# An antibody Fv against an XRE family transcriptional regulator

The target is an XRE family transcriptional regulator from Bacteroidota; the chain used here may be one domain of it. The binder is an antibody Fv, a heavy-chain and a light-chain variable domain.

Target sequence: MDEIYKTKAIFRIEYELIFNIKGLRGERGWSQEVLSGKMGLAENFVGKCESLDQPEKYNLRHLGILKKVFGLKSLDDFFPNGIPKDEQIVIHYKKYLRKRLTGLIRN

Starting design: VH: EVQLVESGGGLVQPGGSLRLSCAASGFTISENIMHWVRQAPGKGLEWVAYIIAAEGYTSYADSVKGRFTISADTSKNTAYLQMNSLRAEDTAVYYCARDDDDGDHYFDYWGQGTLVTVSS VL: DIQMTQSPSSLSASVGDRVTITCRASQSTGFYLAWYQQKPGKAPKLLIYSFGKLASGVPSRFSGSRSGTDFTLTISSLQPEDFATYYCQQYYPFDNIWTFGQGTKVEIK

Structure prediction before any mutation:
Amino acid sequence: MDEIYKTKAIFRIEYELIFNIKGLRGERGWSQEVLSGKMGLAENFVGKCESLDQPEKYNLRHLGILKKVFGLKSLDDFFPNGIPKDEQIVIHYKKYLRKRLTGLIRN
Amino acid sequence: EVQLVESGGGLVQPGGSLRLSCAASGFTISENIMHWVRQAPGKGLEWVAYIIAAEGYTSYADSVKGRFTISADTSKNTAYLQMNSLRAEDTAVYYCARDDDDGDHYFDYWGQGTLVTVSS
Amino acid sequence: DIQMTQSPSSLSASVGDRVTITCRASQSTGFYLAWYQQKPGKAPKLLIYSFGKLASGVPSRFSGSRSGTDFTLTISSLQPEDFATYYCQQYYPFDNIWTFGQGTKVEIK
């Protein structure tokens, strides 16, 4: 029996960063592809970062680019509620959807 | 066409139990998150619980934790809310709502609601 | 928990008026805010998600905006069918808790 949902352990800060960058592009009405282009990267880059099934992650260089692309005053703007607790969380997410950041935190 | 139909509400004494049903049509609950949200008469909305129907994974508001149990029968495309140890403050219209888990967790479809009255 | 404070709790307006309802979050929700419309005896209906995106079938006279933790629902020209109670709702994913504002009732003047 194929499962529709999967679980993945991820550090909370990494998950929050992905979610907050998704929020920043959403405020501007930008698709994943539009943001990838504004970063000067392959069109599927942001989509891969937002996918829990893909290994791509934002690194420090990307945050520098994104700060400029979003017009942010400080890197703190990627974490509007502050740096999260240093912990792993378990995300419960849909594997088969093309939409990538779908999970709920599971304890 | 997406529809949610709640049933099972009624009058019950404090300390009693009641089981609500939410029959879904136009989509499969196994691909969705199902929520219960309640509204006391003349008051605002309060989230109660969710279930990831495919997995049986659940979460509850603190106000109902330990007293209410959400469940799902994917073969009947129906979610349930078992309410035990009912109190007067549980008096409300109970809505089921769909969260299609499309990257965001807002409620795109709601049932008509079913009234639960807890009174001696 | 993130608390949502709506203002005003009620207002009176005439058909054609511009109506503005505000909702303040106790901490950042990012863009993860929805607005619902509820008429008496009916279930809530989704109007807006992601603070400013209209749900399917919602008239363009409805709009949403954000400034920090303050969210605004605007009805540019109030119609007879818009007299209802409006709720904001945060769905910021990291708390596994969904909270609503207390509601704003829009009544005929």
């Amino acid at each position: 029996m194929d499962e529709i949902y999967k679980t993945k352990a991820i550090f909370r800060i990494e998950y929050e960063l992905i979610f907050n960058i998704k929020g920043l592009r959403g405020e501007r009405g930008w698709s994943q592809e539009v943001l990838s282009g504004k970063m000067g990267l392959a069109e599927n880059f942001v989509g891969k970062c937002e996918s829990l099934d893909q290994p791509e992650k934002y690194n420090l260089r990307h945050l520098g680019i994104l700060k400029k692309v979003f017009g942010l005053k400080s890197l703190d703007d990627f974490f509007p509620n502050g740096i999260p607790k240093d912990e792993q969380i378990v995300i419960h997410y849909k594997k088969y959807l093309r939409k990538r950041l779908t999970g709920l935190i599971r304890n | 066409e997406v529809q949610l139909v709640e049933s099972g509400g009624g009058l019950v004494q404090p300390g009693g139990s009641l089981r609500l049903s939410c029959a879904a049509s136009g989509f499969t609950i196994s691909e969705n998150i199902m929520h219960w949200v309640r509204q006391a008469p003349g008051k605002g909305l309060e989230w109660v619980a969710y279930i990831i129907a495919a997995e049986g994974y659940t979460s509850y508001a603190d106000s109902v934790k330990g007293r209410f149990t959400i469940s799902a029968d994917t073969s009947k495309n129906t979610a349930y809310l078992q309410m035990n140890s009912l109190r007067a403050e549980d008096t409300a219209v109970y809505y089921c709502a769909r969260d299609d888990d499309d990257g965001d967790h807002y409620f795109d479809y709601w049932g008509q609601g079913t009234l639960v009255t807890v009174s001696s | 928990d993130i608390q949502m404070t709506q203002s005003p709790s009620s207002l009176s307006a005439s058909v054609g008026d511009r109506v503005t309802i505000t909702c303040r979050a106790s901490q950042s929700t990012g863009f993860y805010l929805a607005w619902y419309q509820q008429k008496p005896g009916k279930a809530p209906k989704l109007l807006i998600y992601s603070f400013g995106k209209l749900a399917s079938g919602v008239p363009s006279r409805f709009s949403g905006s954000r400034s920090g933790t303050d969210f605004t629902l605007t009805i540019s020209s109030l119609q007879p069918e818009d007299f209802a109670t409006y709720y904001c709702q945060q769905y910021y994913p990291f708390d596994n808790i969904w909270t609503f504002g207390q509601g704003t009732k829009v009544e005929i003047k």

Every structure and every outcome below is computed by a structure prediction model; none has been tested in the laboratory. Residues are numbered sequentially along each chain.

The modelled site joins a helical face (R12, Y15, E16, F19, K22, G23, G26, E27) to strand residues Y5, I89, H92 and K94 and a loop running from L97 to N107. In the starting design, heavy-chain I33, Y50, I52 and H105 meet the target's L104, together with light-chain W98. Heavy-chain Y57 reaches H92, R106 and N107. Light-chain F94 sits among Y15, E16, F19 and I105, P93 lies on F19, and framework R66 forms a salt bridge with E27. The first parent sequence is this starting design; each design below is compared with the parent sequence of its moment.

1. What happens when heavy-chain I33D in CDR-H1 is combined with light-chain P93S in CDR-L3? The design is predicted to bind worse, so the parent sequence stays. In the parent, I33 packs against the target's L104 and P93 against F19. The model gives no reliable placement for either new side chain, so the contacts cannot be compared in detail. A likely reason is that aspartate brings a charge to a spot where isoleucine met a greasy leucine.

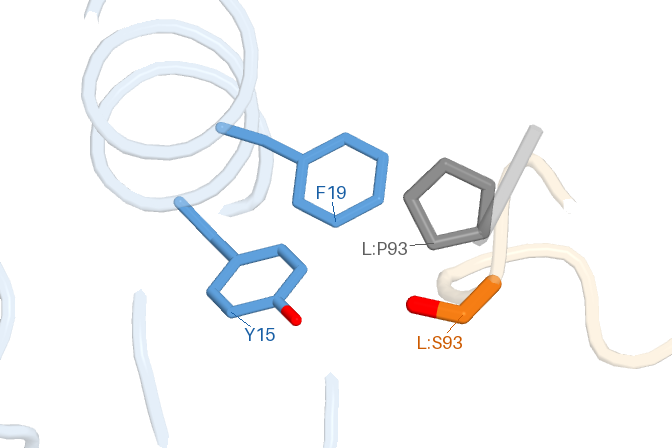
Light-chain P93S near the target's Y15 and F19, with the old side chain in gray, the new one in orange and the target's residues in blue. The close-ups each come from a single predicted structure, whose polar contacts are dashed; the text follows the consensus of the predictions, so the two can differ.

2. How does the parent sequence respond to heavy-chain D102L + light-chain F94L, one change in each chain's third loop? The pair is predicted to be tolerated, with affinity about the same, and neither change is carried forward. Heavy-chain D102 only grazes T102; L102 packs against the target's R100, and its backbone hydrogen-bonds to that residue. Light-chain L94 still touches Y15, E16 and I105 and gains R12, but loses F19 and the backbone hydrogen bond to R12. The pose also shifts, and heavy-chain H105 loses its hydrogen bond to the backbone of G103. Leucine is still hydrophobic, which probably helps it stand in for phenylalanine here.

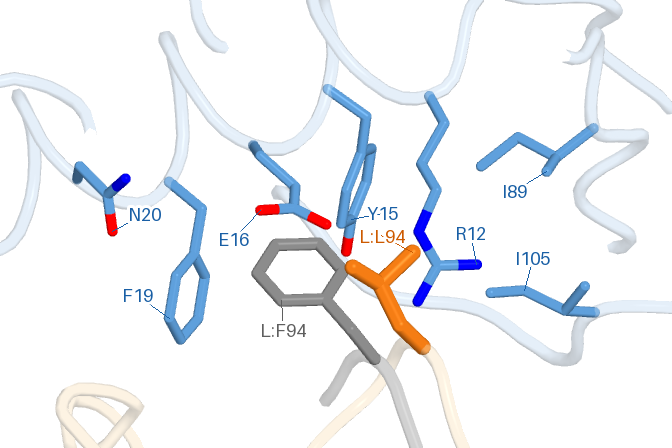
Light-chain F94L beside the target's R12, Y15, E16, F19 and I105.

3. Can heavy-chain Y57F in CDR-H2 and H105Y in CDR-H3 be made together? The calculation disfavors Y57F + H105Y, and the parent sequence is kept. There, Y57 packs on the target's H92 and R106 and its side chain hydrogen-bonds to the backbone of N107, while H105 packs on L104 and hydrogen-bonds to the backbone of G103. Neither new residue is placed with confidence. Phenylalanine has no hydroxyl, so the loss of the N107 bond may contribute, but the pair cannot be split.

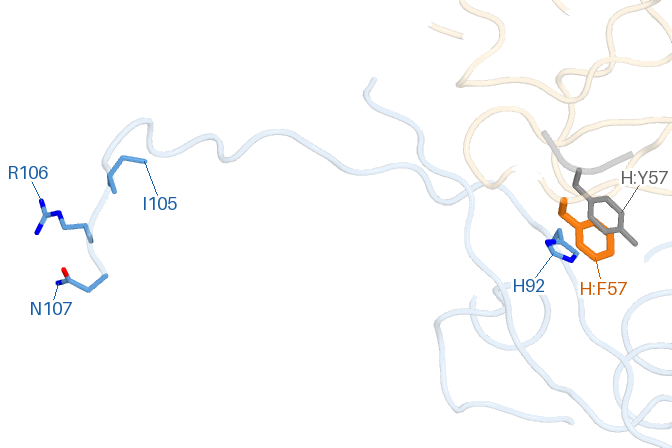
Heavy-chain Y57F near the target's H92, R106 and N107.

4. What do heavy-chain E31Q in CDR-H1 and light-chain Y92T in CDR-L3 do to the parent sequence? Predicted affinity is essentially unchanged, and the parent sequence remains as it was. Q31 keeps the backbone hydrogen bond to the target's K94 and adds packing on E3. Light-chain Y92 merely brushes N20 and N81 at this stage, and T92 has no steady contact at all. Little is gained and little is lost, which probably explains the flat result.

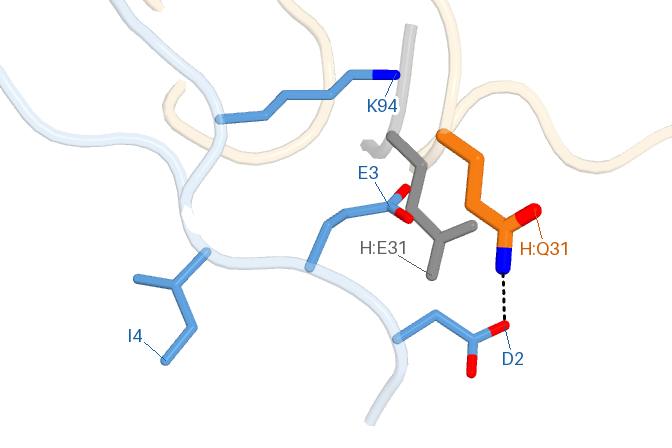
Heavy-chain E31Q near the target's E3 and K94.

5. Next come two changes in CDR-L1, light-chain T29V + Y32Q: where do they leave the design? It is predicted to bind better, and both changes are carried forward into a new parent sequence. Residue 29 makes no steady contact before or after. Y32 packs on the target's F19 and hydrogen-bonds to its backbone; Q32 keeps only the packing. Meanwhile light-chain Y92 now packs on F19 as well, which may compensate. The contacts do not fully explain the gain, nor do they show which change earns it.

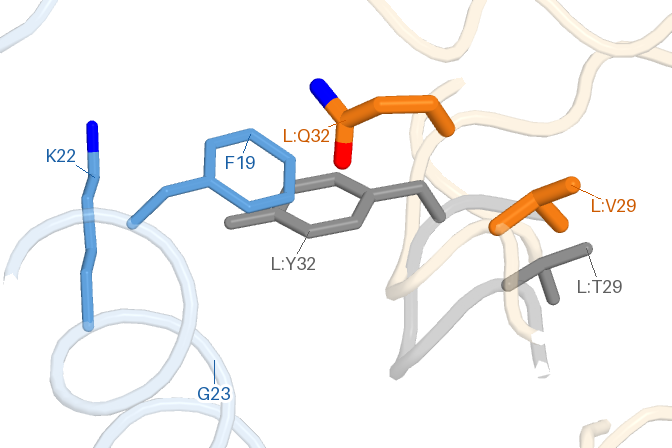
Light-chain T29V and Y32Q near the target's F19, K22 and G23.

6. From this new parent sequence, what follows from light-chain Q32P + P93M? The design is predicted to bind far worse, and Q32 and P93 stay. P32 loses its contact with the target's F19. M93 actually touches more than proline did, reaching Y15, F19, T102 and I105, but light-chain F31 lets go of G26 and E27, and Y92 lets go of F19. Added contacts at one position evidently do not guarantee a better prediction; proline's restricted backbone may be disturbing CDR-L1.

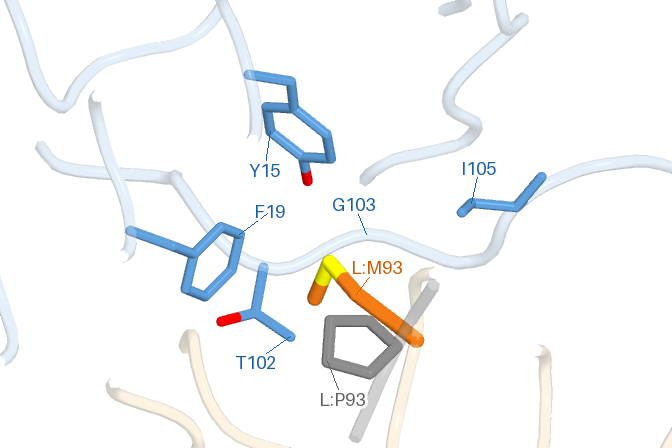
Light-chain P93M among the target's Y15, F19, T102 and I105.

7. How does heavy-chain H105S fare alongside light-chain F94V? This design is strongly disfavored by the calculation, and the parent sequence stands. H105 packs on the target's G103 and L104, whereas S105 has no steady contact. V94 holds on to Y15 and E16 and picks up R12, but gives up F19 and I105. The pose shifts, and a new salt bridge from heavy-chain D100 to K94 does not rescue it. Both replacements are smaller than the originals, so they probably fill the site less well.

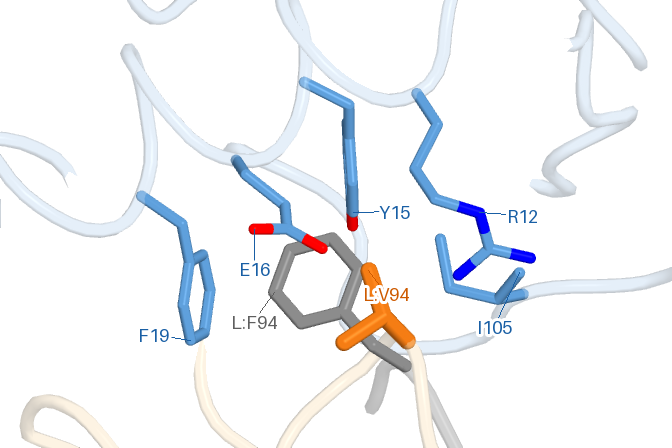
Light-chain F94V near the target's R12, Y15, E16, F19 and I105.

8. Is a hydroxyl better removed from heavy-chain position 57 and added at light-chain position 94, as in Y57F + F94Y? Predicted affinity is much lower, so neither change is kept. F57 packs on the target's H92 and R106 just as Y57 does. Y94, in contrast, is left with R12 alone, through packing and a backbone hydrogen bond, and loses Y15, E16, F19 and I105. The extra polar group may suit this largely hydrophobic pocket poorly, though the pair does not isolate it.

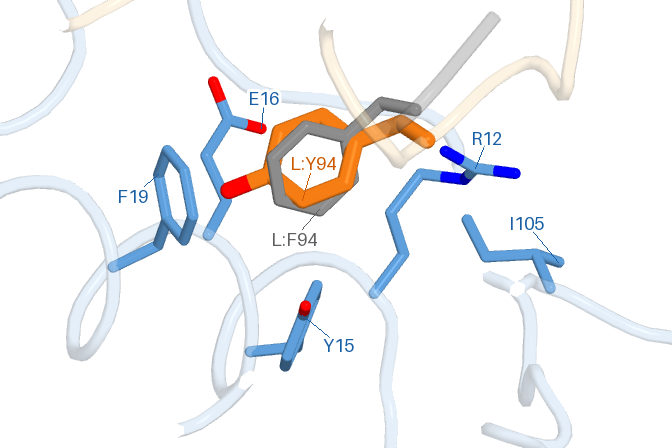
Light-chain F94Y near the target's R12, Y15, E16, F19 and I105.

9. What is the effect of light-chain L33R in CDR-L1 together with N96G in CDR-L3? The pair is predicted to be advantageous, and R33 and G96 both join the parent sequence. L33 had no steady contact; R33 forms a salt bridge with the target's E27, an attraction of opposite charges that plausibly helps. N96 only skimmed I105, so G96 gives up little. Around them, light-chain F51 now packs on G23 and G26 and Y91 on L104, while F31 loses G26 and Q32 loses F19. The credit still belongs to the pair.

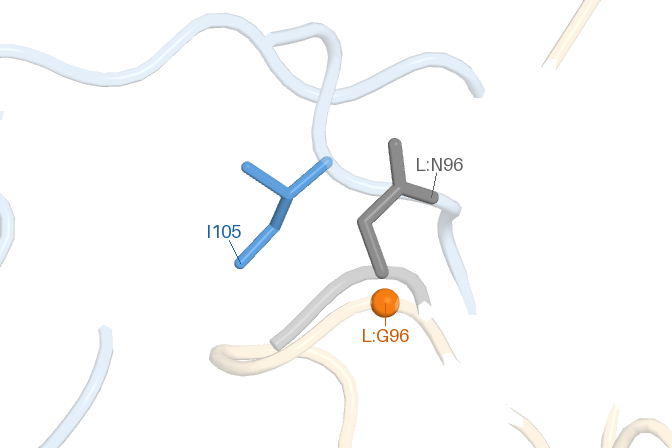
Light-chain N96G near the target's I105.

10. How does the updated parent sequence take heavy-chain Y50W + light-chain Y92V? Very badly: the design is predicted to be severely damaged, and both tyrosines remain. W50 loses the packing on the target's L104, for reasons the contacts do not show. V92 loses both the packing on F19 and the hydrogen bond to N81; its side chain is smaller and cannot hydrogen-bond. Heavy-chain Y57 also drops its bond to the backbone of N107.

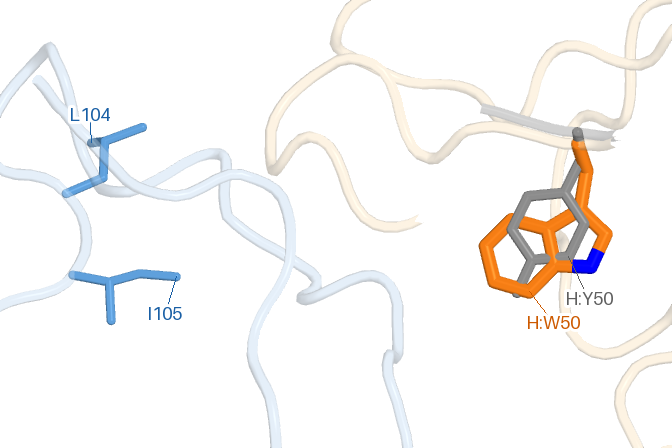
Heavy-chain Y50W near the target's L104 and I105.

11. What if only hydroxyls are removed, with heavy-chain Y57F + light-chain Y92F? The design is predicted to bind worse, and the parent sequence is retained. F57 still packs on the target's H92 and R106 but no longer bonds to the backbone of N107. F92 loses the hydrogen bond to N81 and also the packing on F19, although Q32 now packs there. Losing two hydrogen bonds is the likeliest cause, since phenylalanine cannot make them.

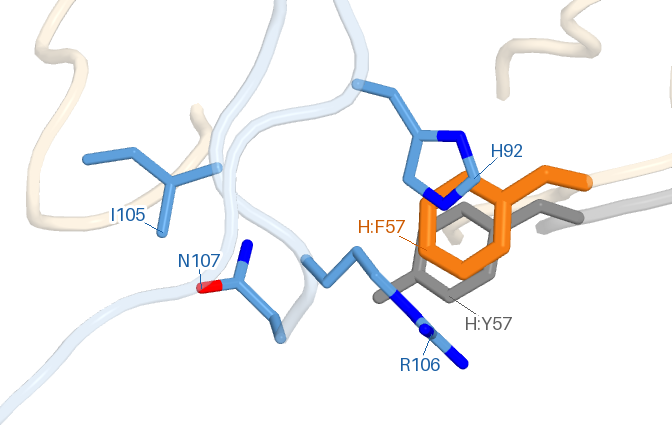
Heavy-chain Y57F near the target's H92, R106 and N107, in the later parent sequence.

12. Does charge suit these positions, as tried in heavy-chain Y57K + light-chain F94D? The calculation rates this design far below the parent sequence, which is unchanged. K57 makes no steady contact with the target. D94 forms a salt bridge with R12 but abandons Y15, E16, F19 and I105. One charged pair probably cannot replace that broad hydrophobic packing, and small gains elsewhere, such as heavy-chain D101 bonding to T102, do not make up the difference.

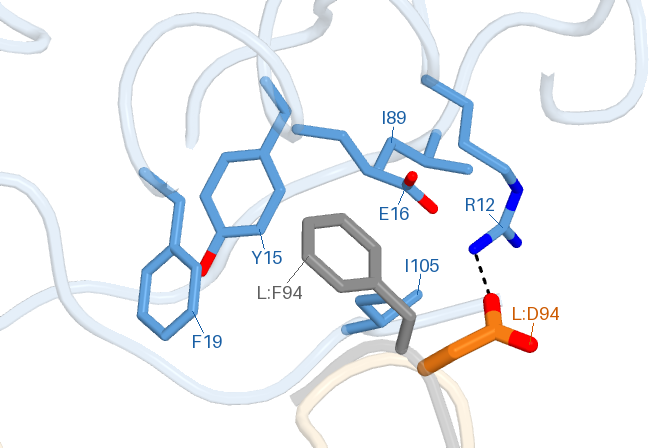
Light-chain F94D near the target's R12, Y15, E16, F19 and I105.

13. How does heavy-chain I33T + light-chain F94Y compare? Its predicted affinity is far lower, and neither change is adopted. T33 no longer packs on the target's L104, and heavy-chain Y50 and I52 leave L104 too as the pose shifts. Y94 keeps R12, Y15 and E16, with a hydrogen bond to E16, but loses F19 and I105. New salt bridges, heavy-chain D100 to K94 and light-chain D95 to R12, are not enough. Threonine is smaller and more polar than isoleucine, which may weaken the grip on L104.

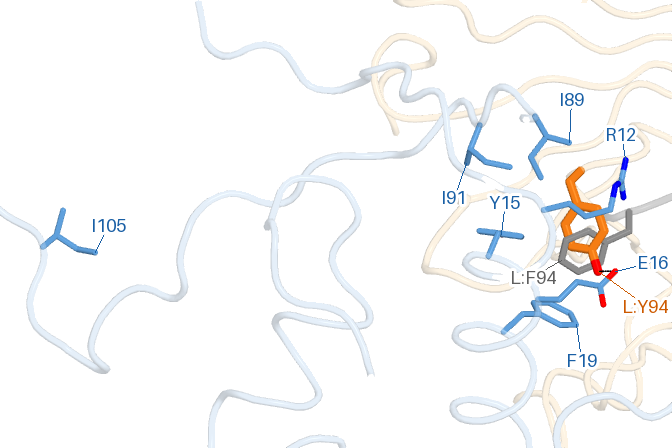
Light-chain F94Y near the target's R12, Y15, E16, I89 and I105.

14. What do larger side chains do in heavy-chain G103L + light-chain P93Y? They are predicted to be highly damaging together, and the parent sequence holds. L103 gains packing on the target's Y15 and K22, and Y93 reaches Y15, I91 and the backbone of H92. But Y93 leaves F19 and I105, the pose shifts, and heavy-chain I33, Y50 and I52 all lose L104. The added bulk has probably pushed the loops out of their earlier arrangement.

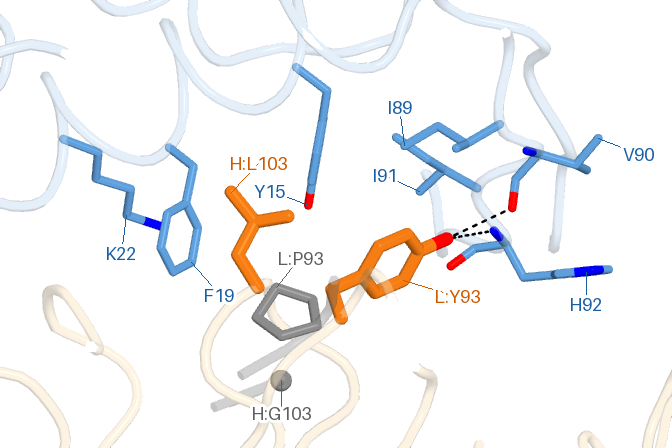
Light-chain P93Y and heavy-chain G103L near the target's Y15, K22, I91 and H92.

15. And light-chain Y91L + P93H, both in CDR-L3? The design is disfavored, so Y91 and P93 stay in place. L91 barely meets the target's L104, on which Y91 packs. H93 gains hydrogen bonds to Y15 and to the backbone of G103 and keeps F19, but loses I105; Y92 also loses its bond to N81. Leucine lacks tyrosine's aromatic ring, which may explain the weaker hold on L104.

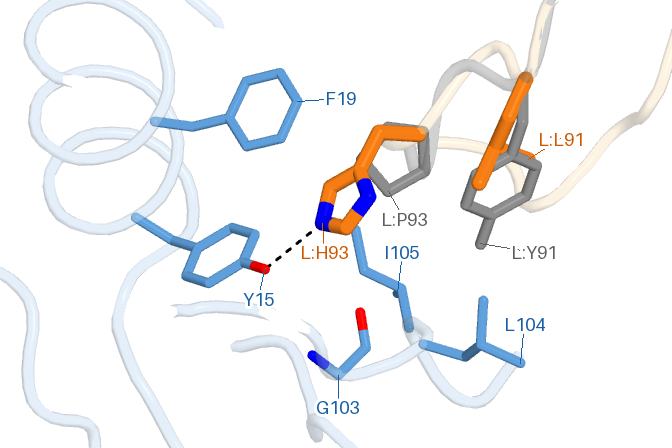
Light-chain Y91L and P93H near the target's Y15, F19, G103 and L104.

16. Finally, how does heavy-chain Y57M + light-chain G30L perform? It is predicted to bind far worse than the parent sequence, which again goes unchanged. M57 keeps the target's H92 but loses R106 and the hydrogen bond to the backbone of N107, which methionine has no hydroxyl to make. L30 only skims F19 and N20, as G30 skimmed F19. Heavy-chain I33, Y50 and I52 also come away from L104.

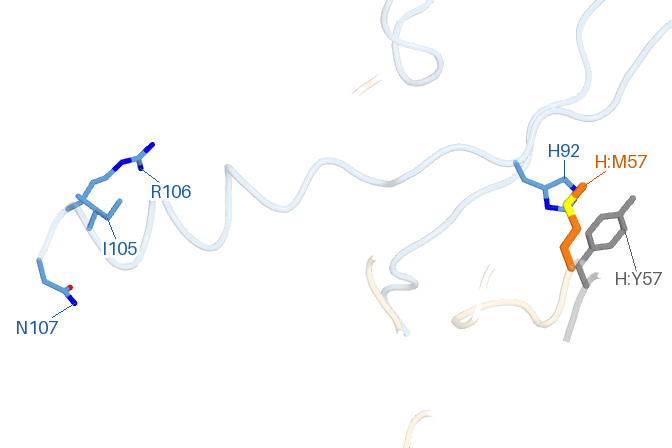
Heavy-chain Y57M near the target's H92, R106 and N107.

The overall best is therefore the starting design with light-chain T29V + Y32Q + L33R + N96G. Its predicted affinity is far higher than the starting design's, and its modelled interface is moderately confident.

Final design: VH: EVQLVESGGGLVQPGGSLRLSCAASGFTISENIMHWVRQAPGKGLEWVAYIIAAEGYTSYADSVKGRFTISADTSKNTAYLQMNSLRAEDTAVYYCARDDDDGDHYFDYWGQGTLVTVSS VL: DIQMTQSPSSLSASVGDRVTITCRASQSVGFQRAWYQQKPGKAPKLLIYSFGKLASGVPSRFSGSRSGTDFTLTISSLQPEDFATYYCQQYYPFDGIWTFGQGTKVEIK

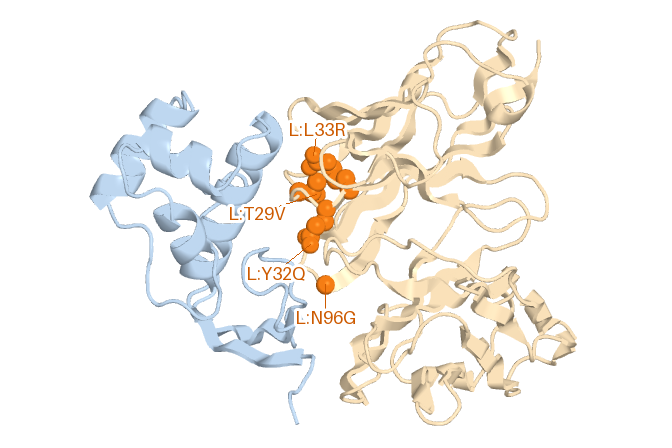
The whole final complex, with the target in pale blue, the binder in pale orange and the side chains that differ from the start as orange spheres.

What does this target want from a binder? The predictions favor a hydrophobic, largely aromatic cluster around its L104: heavy-chain I33, Y50 and I52 with light-chain Y91 and W98, joined by H105. Designs that changed I33, Y50, H105 or Y91 all fared worse, though always with a second change; I52 and W98 were never varied.

At light-chain 94, the predictions favor phenylalanine, packed among R12, Y15, E16, F19 and I105. Designs with valine, tyrosine or aspartate there fared far worse, while leucine was tolerated alongside heavy-chain D102L. Proline is favored at light-chain 93, where serine, methionine, tyrosine and histidine all appeared in poorer designs, even when they gained contacts.

Tyrosine is favored at heavy-chain 57, combining packing on H92 and R106 with a hydrogen bond to the backbone of N107. At light-chain 92, its value seems to depend on context: threonine was tolerated early, but valine and phenylalanine came with losses once tyrosine was engaging F19 and N81.

Near the target's E27, positive charge looks useful, from light-chain R33 and R66, though R33 was tested only with N96G. What to avoid, on these predictions, is polar or charged replacements in the hydrophobic pockets, extra bulk at light-chain 93 and heavy-chain 103, and trading broad packing for a single new salt bridge. Because every design carried two changes, these lessons remain tentative for any one residue.